Student: A phenylalanine juts from a loop of this target, NAD(P)H dehydrogenase subunit J from a Dehalococcoidia bacterium, and a helical minibinder gathers around it.

The target is: MTRIVPLDTRTVADRLESALPGSVEAWSPNDIRIRLDRLVEVARFLKTTPGLDFDYLVSVTAVDYYPHFFELVYHLVSMRHHHSLILKVRTPDRERVVVPSLIGVWRSAELQELEIYDLMGLIFAGHPELRRIFLWDEFRGYPLRKDYVEEIIPLPLPAEPAEPLG

The starting binder is: GNEEVESLAEKIVDIIKNGSGDPEEPLSDVAIELLKVKRKHKDDKEIQREAVRLFLSVLSYVRDELDQDEQEEFTYYLNQRLIKEYKQ

Structure prediction before any mutation:
Amino acid sequence: MTRIVPLDTRTVADRLESALPGSVEAWSPNDIRIRLDRLVEVARFLKTTPGLDFDYLVSVTAVDYYPHFFELVYHLVSMRHHHSLILKVRTPDRERVVVPSLIGVWRSAELQELEIYDLMGLIFAGHPELRRIFLWDEFRGYPLRKDYVEEIIPLPLPAEPAEPLG
Amino acid sequence: GNEEVESLAEKIVDIIKNGSGDPEEPLSDVAIELLKVKRKHKDDKEIQREAVRLFLSVLSYVRDELDQDEQEEFTYYLNQRLIKEYKQ
């Protein structure tokens, strides 16, 4: 069927800089990293610009670069043109963790931003109902953070201990 | 305990101890099944607590035993499974 081919990142970065000067922090053959405060306008540009038409956010994930910052990784696809792009943005540090929500650009961001909030503790500004979906609202902490200190919860073992671990 | 939770606990052990491949995708599958158990048993706090305990054990393994690329793969699969579940 139709194969999705990565769009050339240098070409996209050049288009971004032409239309939105100063928006690109860095690029590589695999991805483009942009300024956090330019994320929403870059996302809209990528979605609406003829020839780009990134109409589908496949995935957004967060990576904990302890002790420095979090990085969000956006996997974008144009279903019309069958091309893809990886877009990245970093938080300033591990304390200032507010990121603009992209729910206004791609509706699939809604649920994925909730997962990141619940497990990593990033705050998506503009998300209509930021809430925990795996854990309880009263749960303290964000268990996928590298510096999370958990209560003692052992790795799963058979329901009944059969013998001492040797 | 609950048969669903106990079965998932055994599956976690099997993936970690006996898996021949990368654990990211099968662990994300189990994580989603644990969410489904929690949602299915809204009126049973004991079952919900057991499901969350196992979910936290999965996350502890992911956080402590996998490198950054493997952790990103786990969360990618988790997201894709989560989207699929909410579309149903």
């Amino acid at each position: 069927m139709t194969r999705i081919v990565p769009l050339d990142t240098r070409t996209v970065a050049d288009r971004l800089e032409s239309a939105l000067p100063g928006s690109v922090e860095a690029w590589s053959p695999n991805d483009i990293r942009i300024r956090l405060d330019r994320l929403v306008e870059v996302a809209r540009f990528l979605k609406t610009t003829p020839g780009l038409d990134f109409d589908y956010l496949v995935s957004v994930t967060a990576v904990d670069y302890y002790p420095h910052f979090f990085e969000l990784v956006y996997h974008l696809v144009s279903m019309r043109h069958h091309h893809s792009l990886i877009l990245k943005v970093r938080t300033p540090d591990r304390e200032r963790v507010v990121v603009p929500s992209l729910i206004g650009v791609w509706r699939s961001a809604e649920l994925q931003e909730l997962e990141i909030y619940d497990l990593m503790g990033l705050i998506f500004a503009g998300h209509p109902e930021l809430r925990r979906i795996f854990l309880w609202d009263e749960f303290r902490g964000y268990p996928l953070r590298k510096d999370y200190v958990e209560e003692i919860i052992p790795l799963p073992l058979p329901a009944e201990p059969a013998e001492p671990l040797g | 305990g609950n048969e669903e939770v106990e079965s998932l606990a055994e599956k976690i052990v099997d993936i970690i101890k006996n898996g021949s491949g990368d654990p990211e995708e099968p662990l994300s599958d189990v994580a989603i099944e644990l969410l489904k158990v929690k949602r299915k048993h809204k009126d049973d706090k004991e079952i919900q607590r057991e499901a969350v305990r196992l979910f936290l054990s999965v996350l502890s393994y992911v956080r402590d035993e996998l490198d950054q690329d493997e952790q990103e793969e786990f969360t990618y699969y988790l997201n894709q499974r989560l989207i699929k579940e909410y579309k149903q």

Tutor: That is the target's F134, touched by the binder's I32, L35, F55, L78 and L82. Every structure and binding effect here comes from computation, not measurement.

Student: How does the binder swap V52Q, in helix 3, alter the interaction?

Tutor: It is predicted to enhance it. Valine only rests against the target's W136. Glutamine also reaches L135 and hydrogen-bonds to W136, including its backbone, so an amide probably suits this loop's polar atoms. This variant becomes the incumbent, the best design so far.

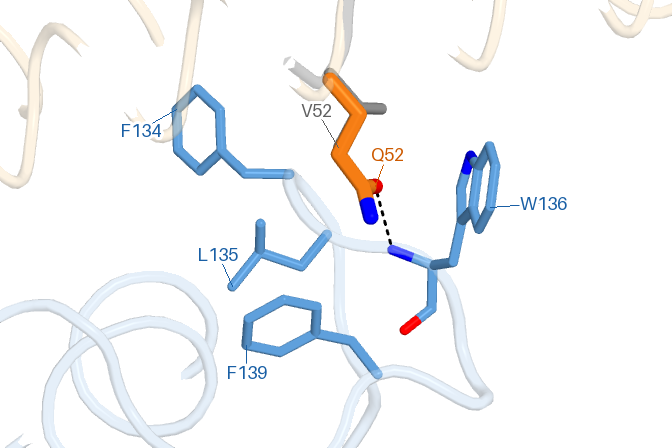
V52Q beside target L135 and W136, with the old side chain gray, the new one orange and target residues blue. Throughout, dashed lines are the polar contacts of just the one model drawn; the discussion ignores those that don't recur across predictions.

Student: How does L82R+Y86E, in helix 4, compare with the incumbent?

Tutor: It is predicted to bind worse. Both original residues lean on the target's L111, and their replacements largely let go. Arginine gains a hydrogen bond to the target's I133 backbone but sits near the like-charged R131, and the binder shifts. Charges may suit this greasy patch poorly, so the incumbent stays.

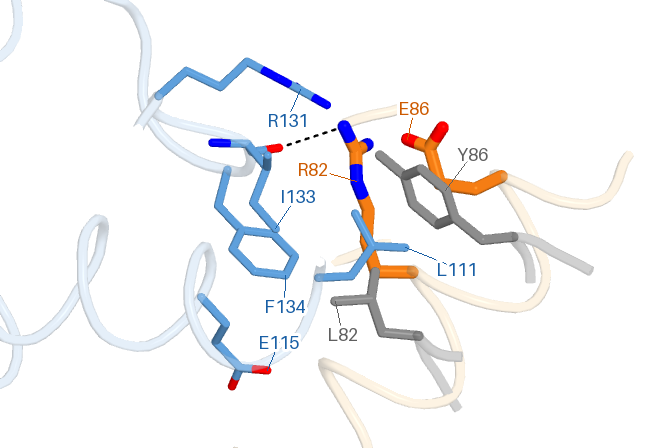
L82R+Y86E near target L111, R131, I133 and F134.

Student: Is binding preserved with Q52H+V62L, in helix 3?

Tutor: No, predicted binding falls sharply, and the pair is dropped. Histidine still touches the target's W136 but loses glutamine's hydrogen bonds and its contact with L135. Leucine meets the target's L144 as valine does. The lost bonds are a plausible cause, though the bulkier leucine could contribute.

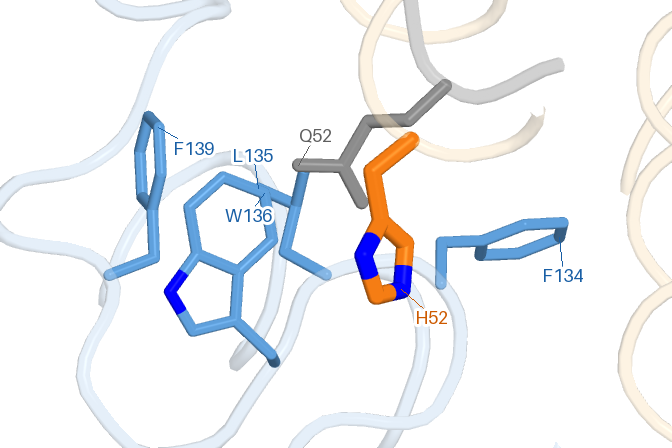
Q52H beside target L135 and W136.

Student: What does Y76F+L82F do to the interaction?

Tutor: It leaves the modelled interaction about the same, so neither swap is kept. Position 76 lies against the target's S59 with or without its hydroxyl. Phenylalanine at 82 retains the target's I133 and F134 while losing L111.

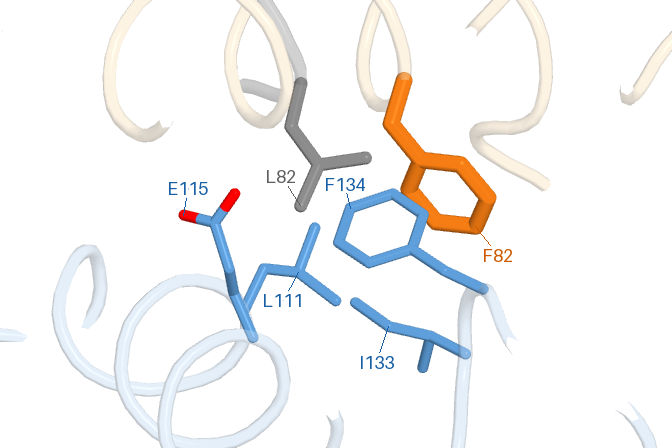
L82F among target L111, I133 and F134.

Student: Where does E10F+T75M stand against the incumbent?

Tutor: It binds better in the predictions and takes over. In helix 1, glutamate has no steady partner, whereas phenylalanine lies along the target's P158, E160, P161 and A162. In helix 4, threonine only grazes the target, while methionine settles against its T61, I116 and L144. Both plausibly bury more nonpolar surface, but neither can take sole credit.

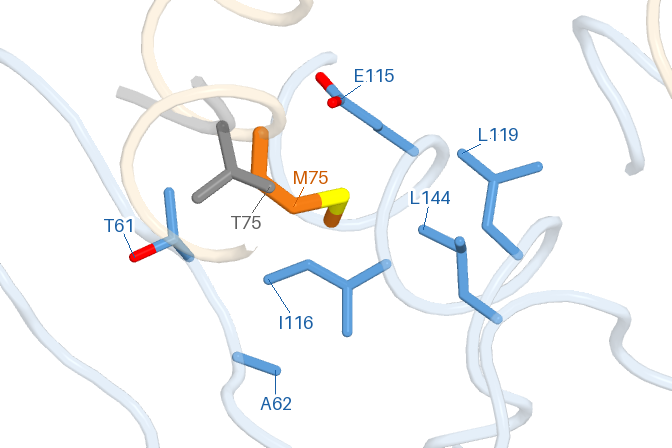
T75M among target T61, I116 and L144.

Student: Does binding hold up with K45R?

Tutor: Yes, it is expected to be essentially preserved. Neither side chain at this helix 3 position makes lasting contact with the target, and lysine stays.

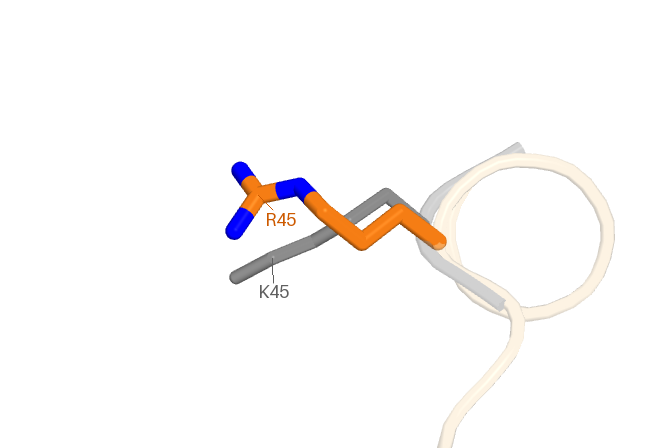
K45R, with no target residue close enough to draw.

Student: How does F55Q, in helix 3, affect the interaction?

Tutor: The computed interaction hardly changes. Phenylalanine touches the target's L119, F134 and L135, and glutamine keeps only F134. New contacts elsewhere, such as binder M75 with target M120, may compensate. The incumbent remains.

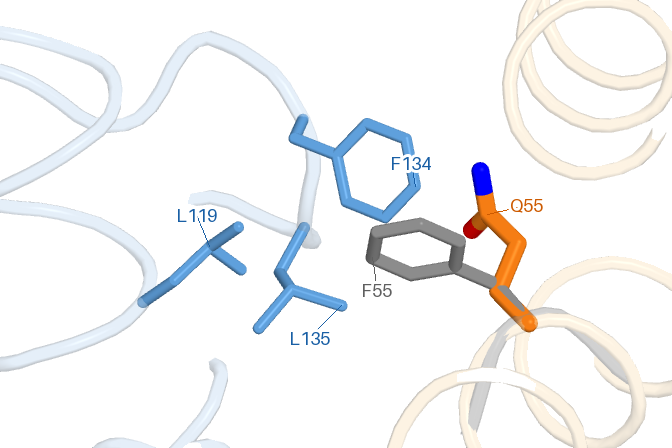
F55Q near target L119, F134 and L135.

Student: How does S7R+V13A, in helix 1, compare?

Tutor: It is predicted to bind comparably and is not adopted. Serine has no steady contact, and arginine merely brushes the target's L165. Shrinking valine to alanine gives up the target's L157 and P161 but keeps P158, apparently at little cost.

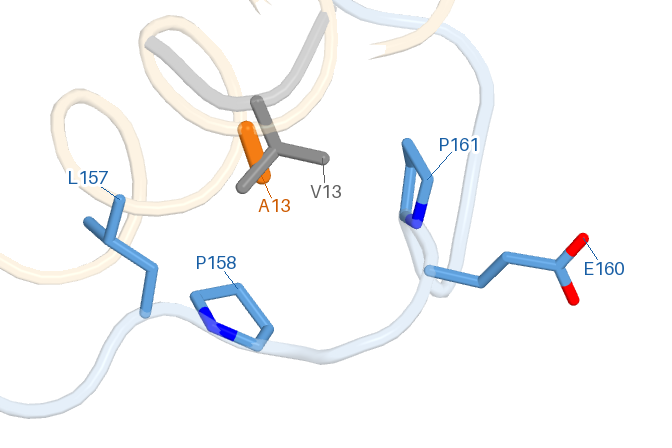
V13A near target L157, P158 and P161.

Student: Is binding retained with D14E, in the same helix?

Tutor: Yes, essentially, by prediction. Aspartate scarcely reaches the target's P161, and the longer glutamate finds no regular partner. Aspartate stays.

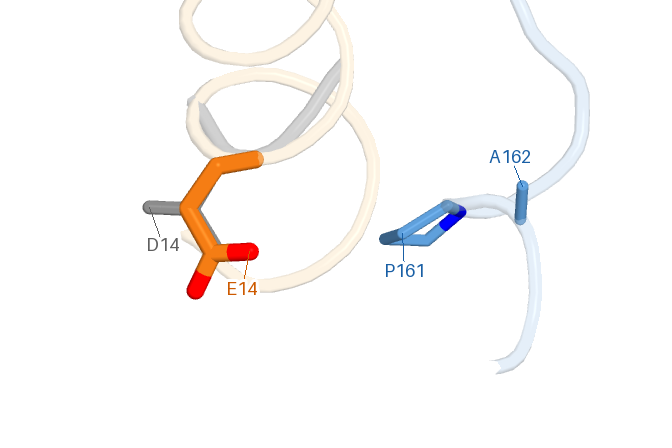
D14E near target P161 and A162.

Student: What effect does E50D have?

Tutor: The predicted interaction is much as before. Either acid only skims the target's L155 from helix 3, so its length seems unimportant. The swap is left behind.

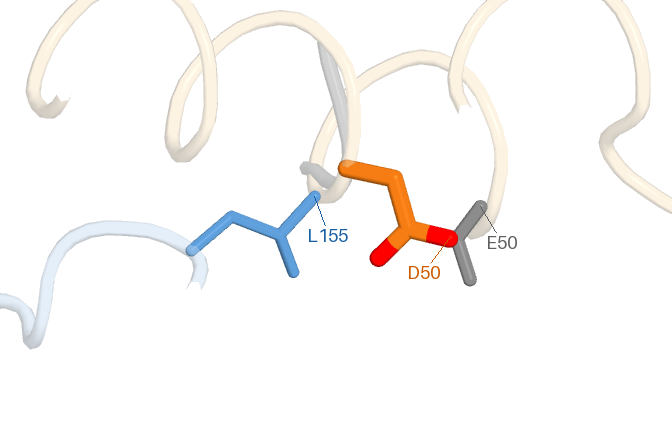
E50D near target L155.

Student: How does F10S+F55V fare against the incumbent?

Tutor: Its modelled binding is comparable, so the incumbent stands. Serine abandons the target's stretch from P158 to A162. Valine keeps the target's F134 and trades L119 and L135 for W136. Binder K38 picks up contacts with that loop, perhaps offsetting the losses, but neither ring appears essential.

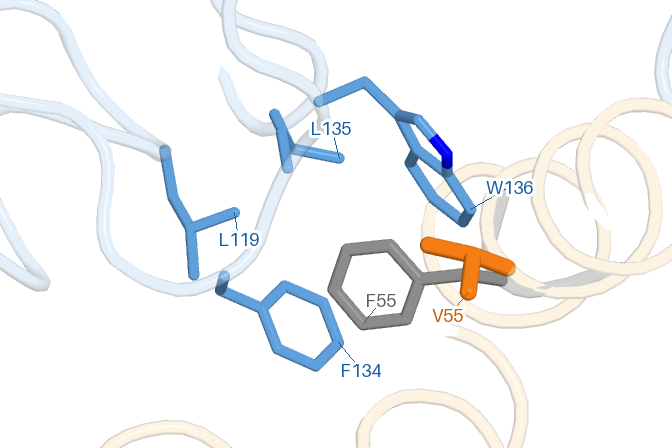
F55V near target L119, F134, L135 and W136.

Student: Is binding preserved with F55Y?

Tutor: No, it is predicted to weaken, and phenylalanine stays. Tyrosine touches the same target residues, L119, F134 and L135, so the contacts don't explain the loss. Since the smaller glutamine and valine are tolerated, a hydroxyl at the ring's tip may be crowded or buried without a partner.

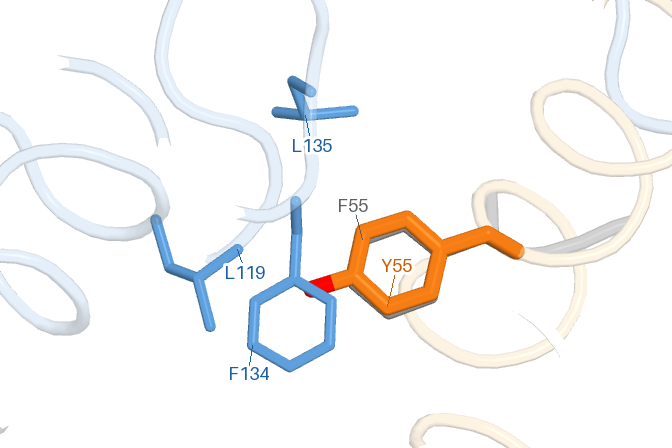
F55Y among target L119, F134 and L135.

Student: How does Q68N+N79G, in helix 4, alter the interaction?

Tutor: It enhances it, according to the predictions, giving a new incumbent. Asparagine at 68 keeps glutamine's contact with the target's V63 and adds a hydrogen bond to K146. Glycine at 79 gives up hydrogen bonds to the target's V60 backbone and Q112, but keeps its own backbone bond to E115. Losing that side chain might let the helix sit more snugly, though the two effects can't be separated.

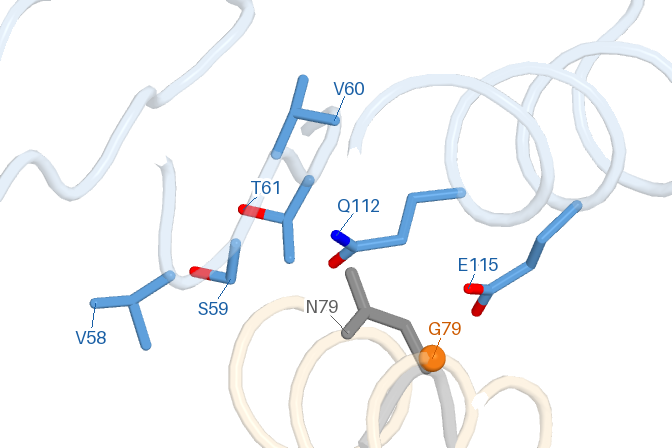
N79G near target V60, Q112 and E115.

Student: How does F10L+Q80M compare with that design?

Tutor: It is expected to bind similarly and is not carried forward. Leucine holds the target's P158 but not P161 or A162. In helix 4, methionine replaces glutamine's hydrogen bond to the target's V58 backbone with nonpolar contact on the same residue.

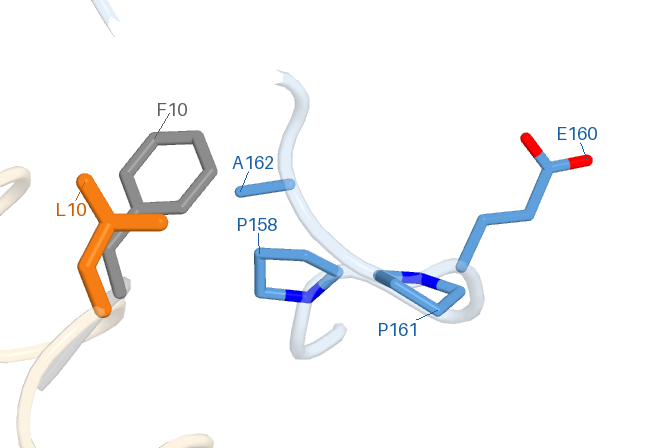
F10L near target P158, P161 and A162.

Student: Does binding survive R53V+E72I?

Tutor: Yes, predicted binding is essentially intact, but the incumbent stays. In helix 3, arginine lies against the target's I152 and L155, with hydrogen bonds to the I153 and L155 backbone; valine simply touches P154 and L155. In helix 4, isoleucine keeps the target's V63 but loses V73 and glutamate's hydrogen bond to T61. Those bonds seem dispensable, perhaps because water competes for them.

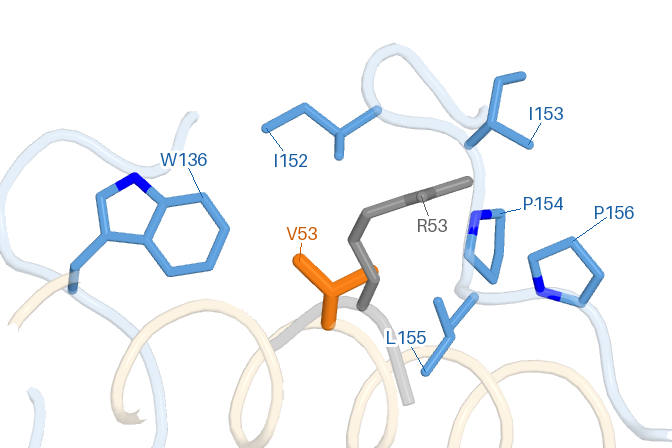
R53V near target I152, I153, P154 and L155.

Student: What does F10K+M75V do to the interaction?

Tutor: The computed interaction is about level, and neither swap is kept. Lysine hardly reaches the target's P158, giving up the ring's wider contact. Valine keeps the target's T61 but loses E115, I116 and L144. Binder F74 now touches that L144, which may help, but the contacts don't fully explain why so little changes.

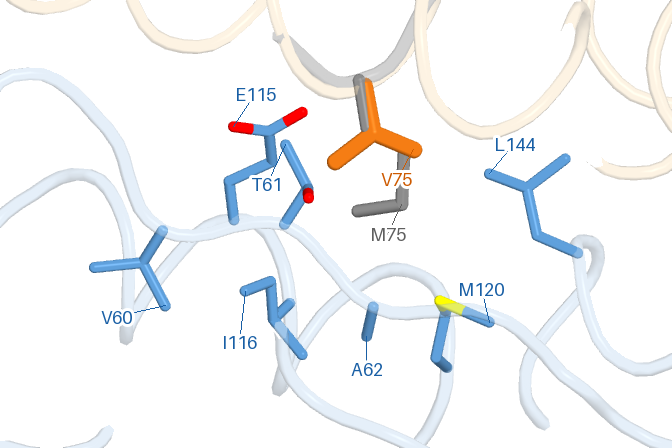
M75V near target T61, E115, I116 and L144.

Student: Which design is best overall?

Tutor: The one carrying E10F+V52Q+Q68N+T75M+N79G. It is predicted to bind far better than the start, with a confidently modelled interface.

Its sequence is: GNEEVESLAFKIVDIIKNGSGDPEEPLSDVAIELLKVKRKHKDDKEIQREAQRLFLSVLSYVRDELDNDEQEEFMYYLGQRLIKEYKQ

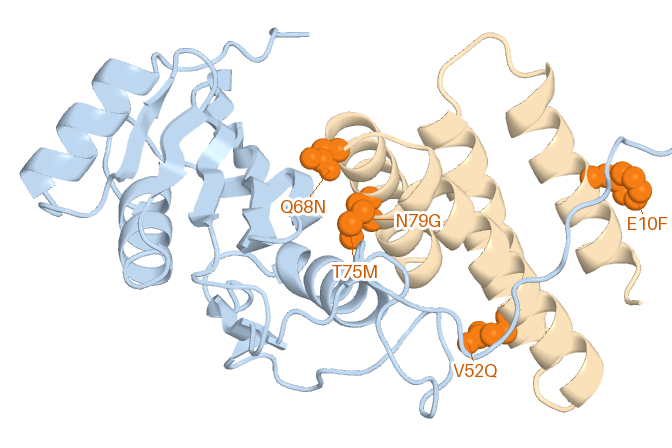
The final complex, with the target pale blue, the binder pale orange and side chains that differ from the start as orange spheres.

Student: So what does this target want from a binder?

Tutor: The predictions favor a nonpolar core with well-placed polar groups around it. Binder I32, L35, F55, L78 and L82 surround the target's F134, while binder L56, L59 and V62 cover the patch around its P143 and L144. Binder R63 forms a salt bridge with the target's E150, though no variant probes it.

Glutamine at binder position 52, beside the target's W136, is the only gain isolated to one swap, although its hydrogen bonds don't persist in the final model. Asparagine at 68, reaching the target's K146, is favored together with glycine at 79. Phenylalanine at 10, on the target's proline-rich tail, and methionine at 75, near its I116, also help as a pair, yet both tolerate replacement.

The predictions advise against tyrosine at 55, the charged pair L82R+Y86E and especially Q52H+V62L. Conservative swaps at the binder's peripheral positions 14, 45 and 50 offer little.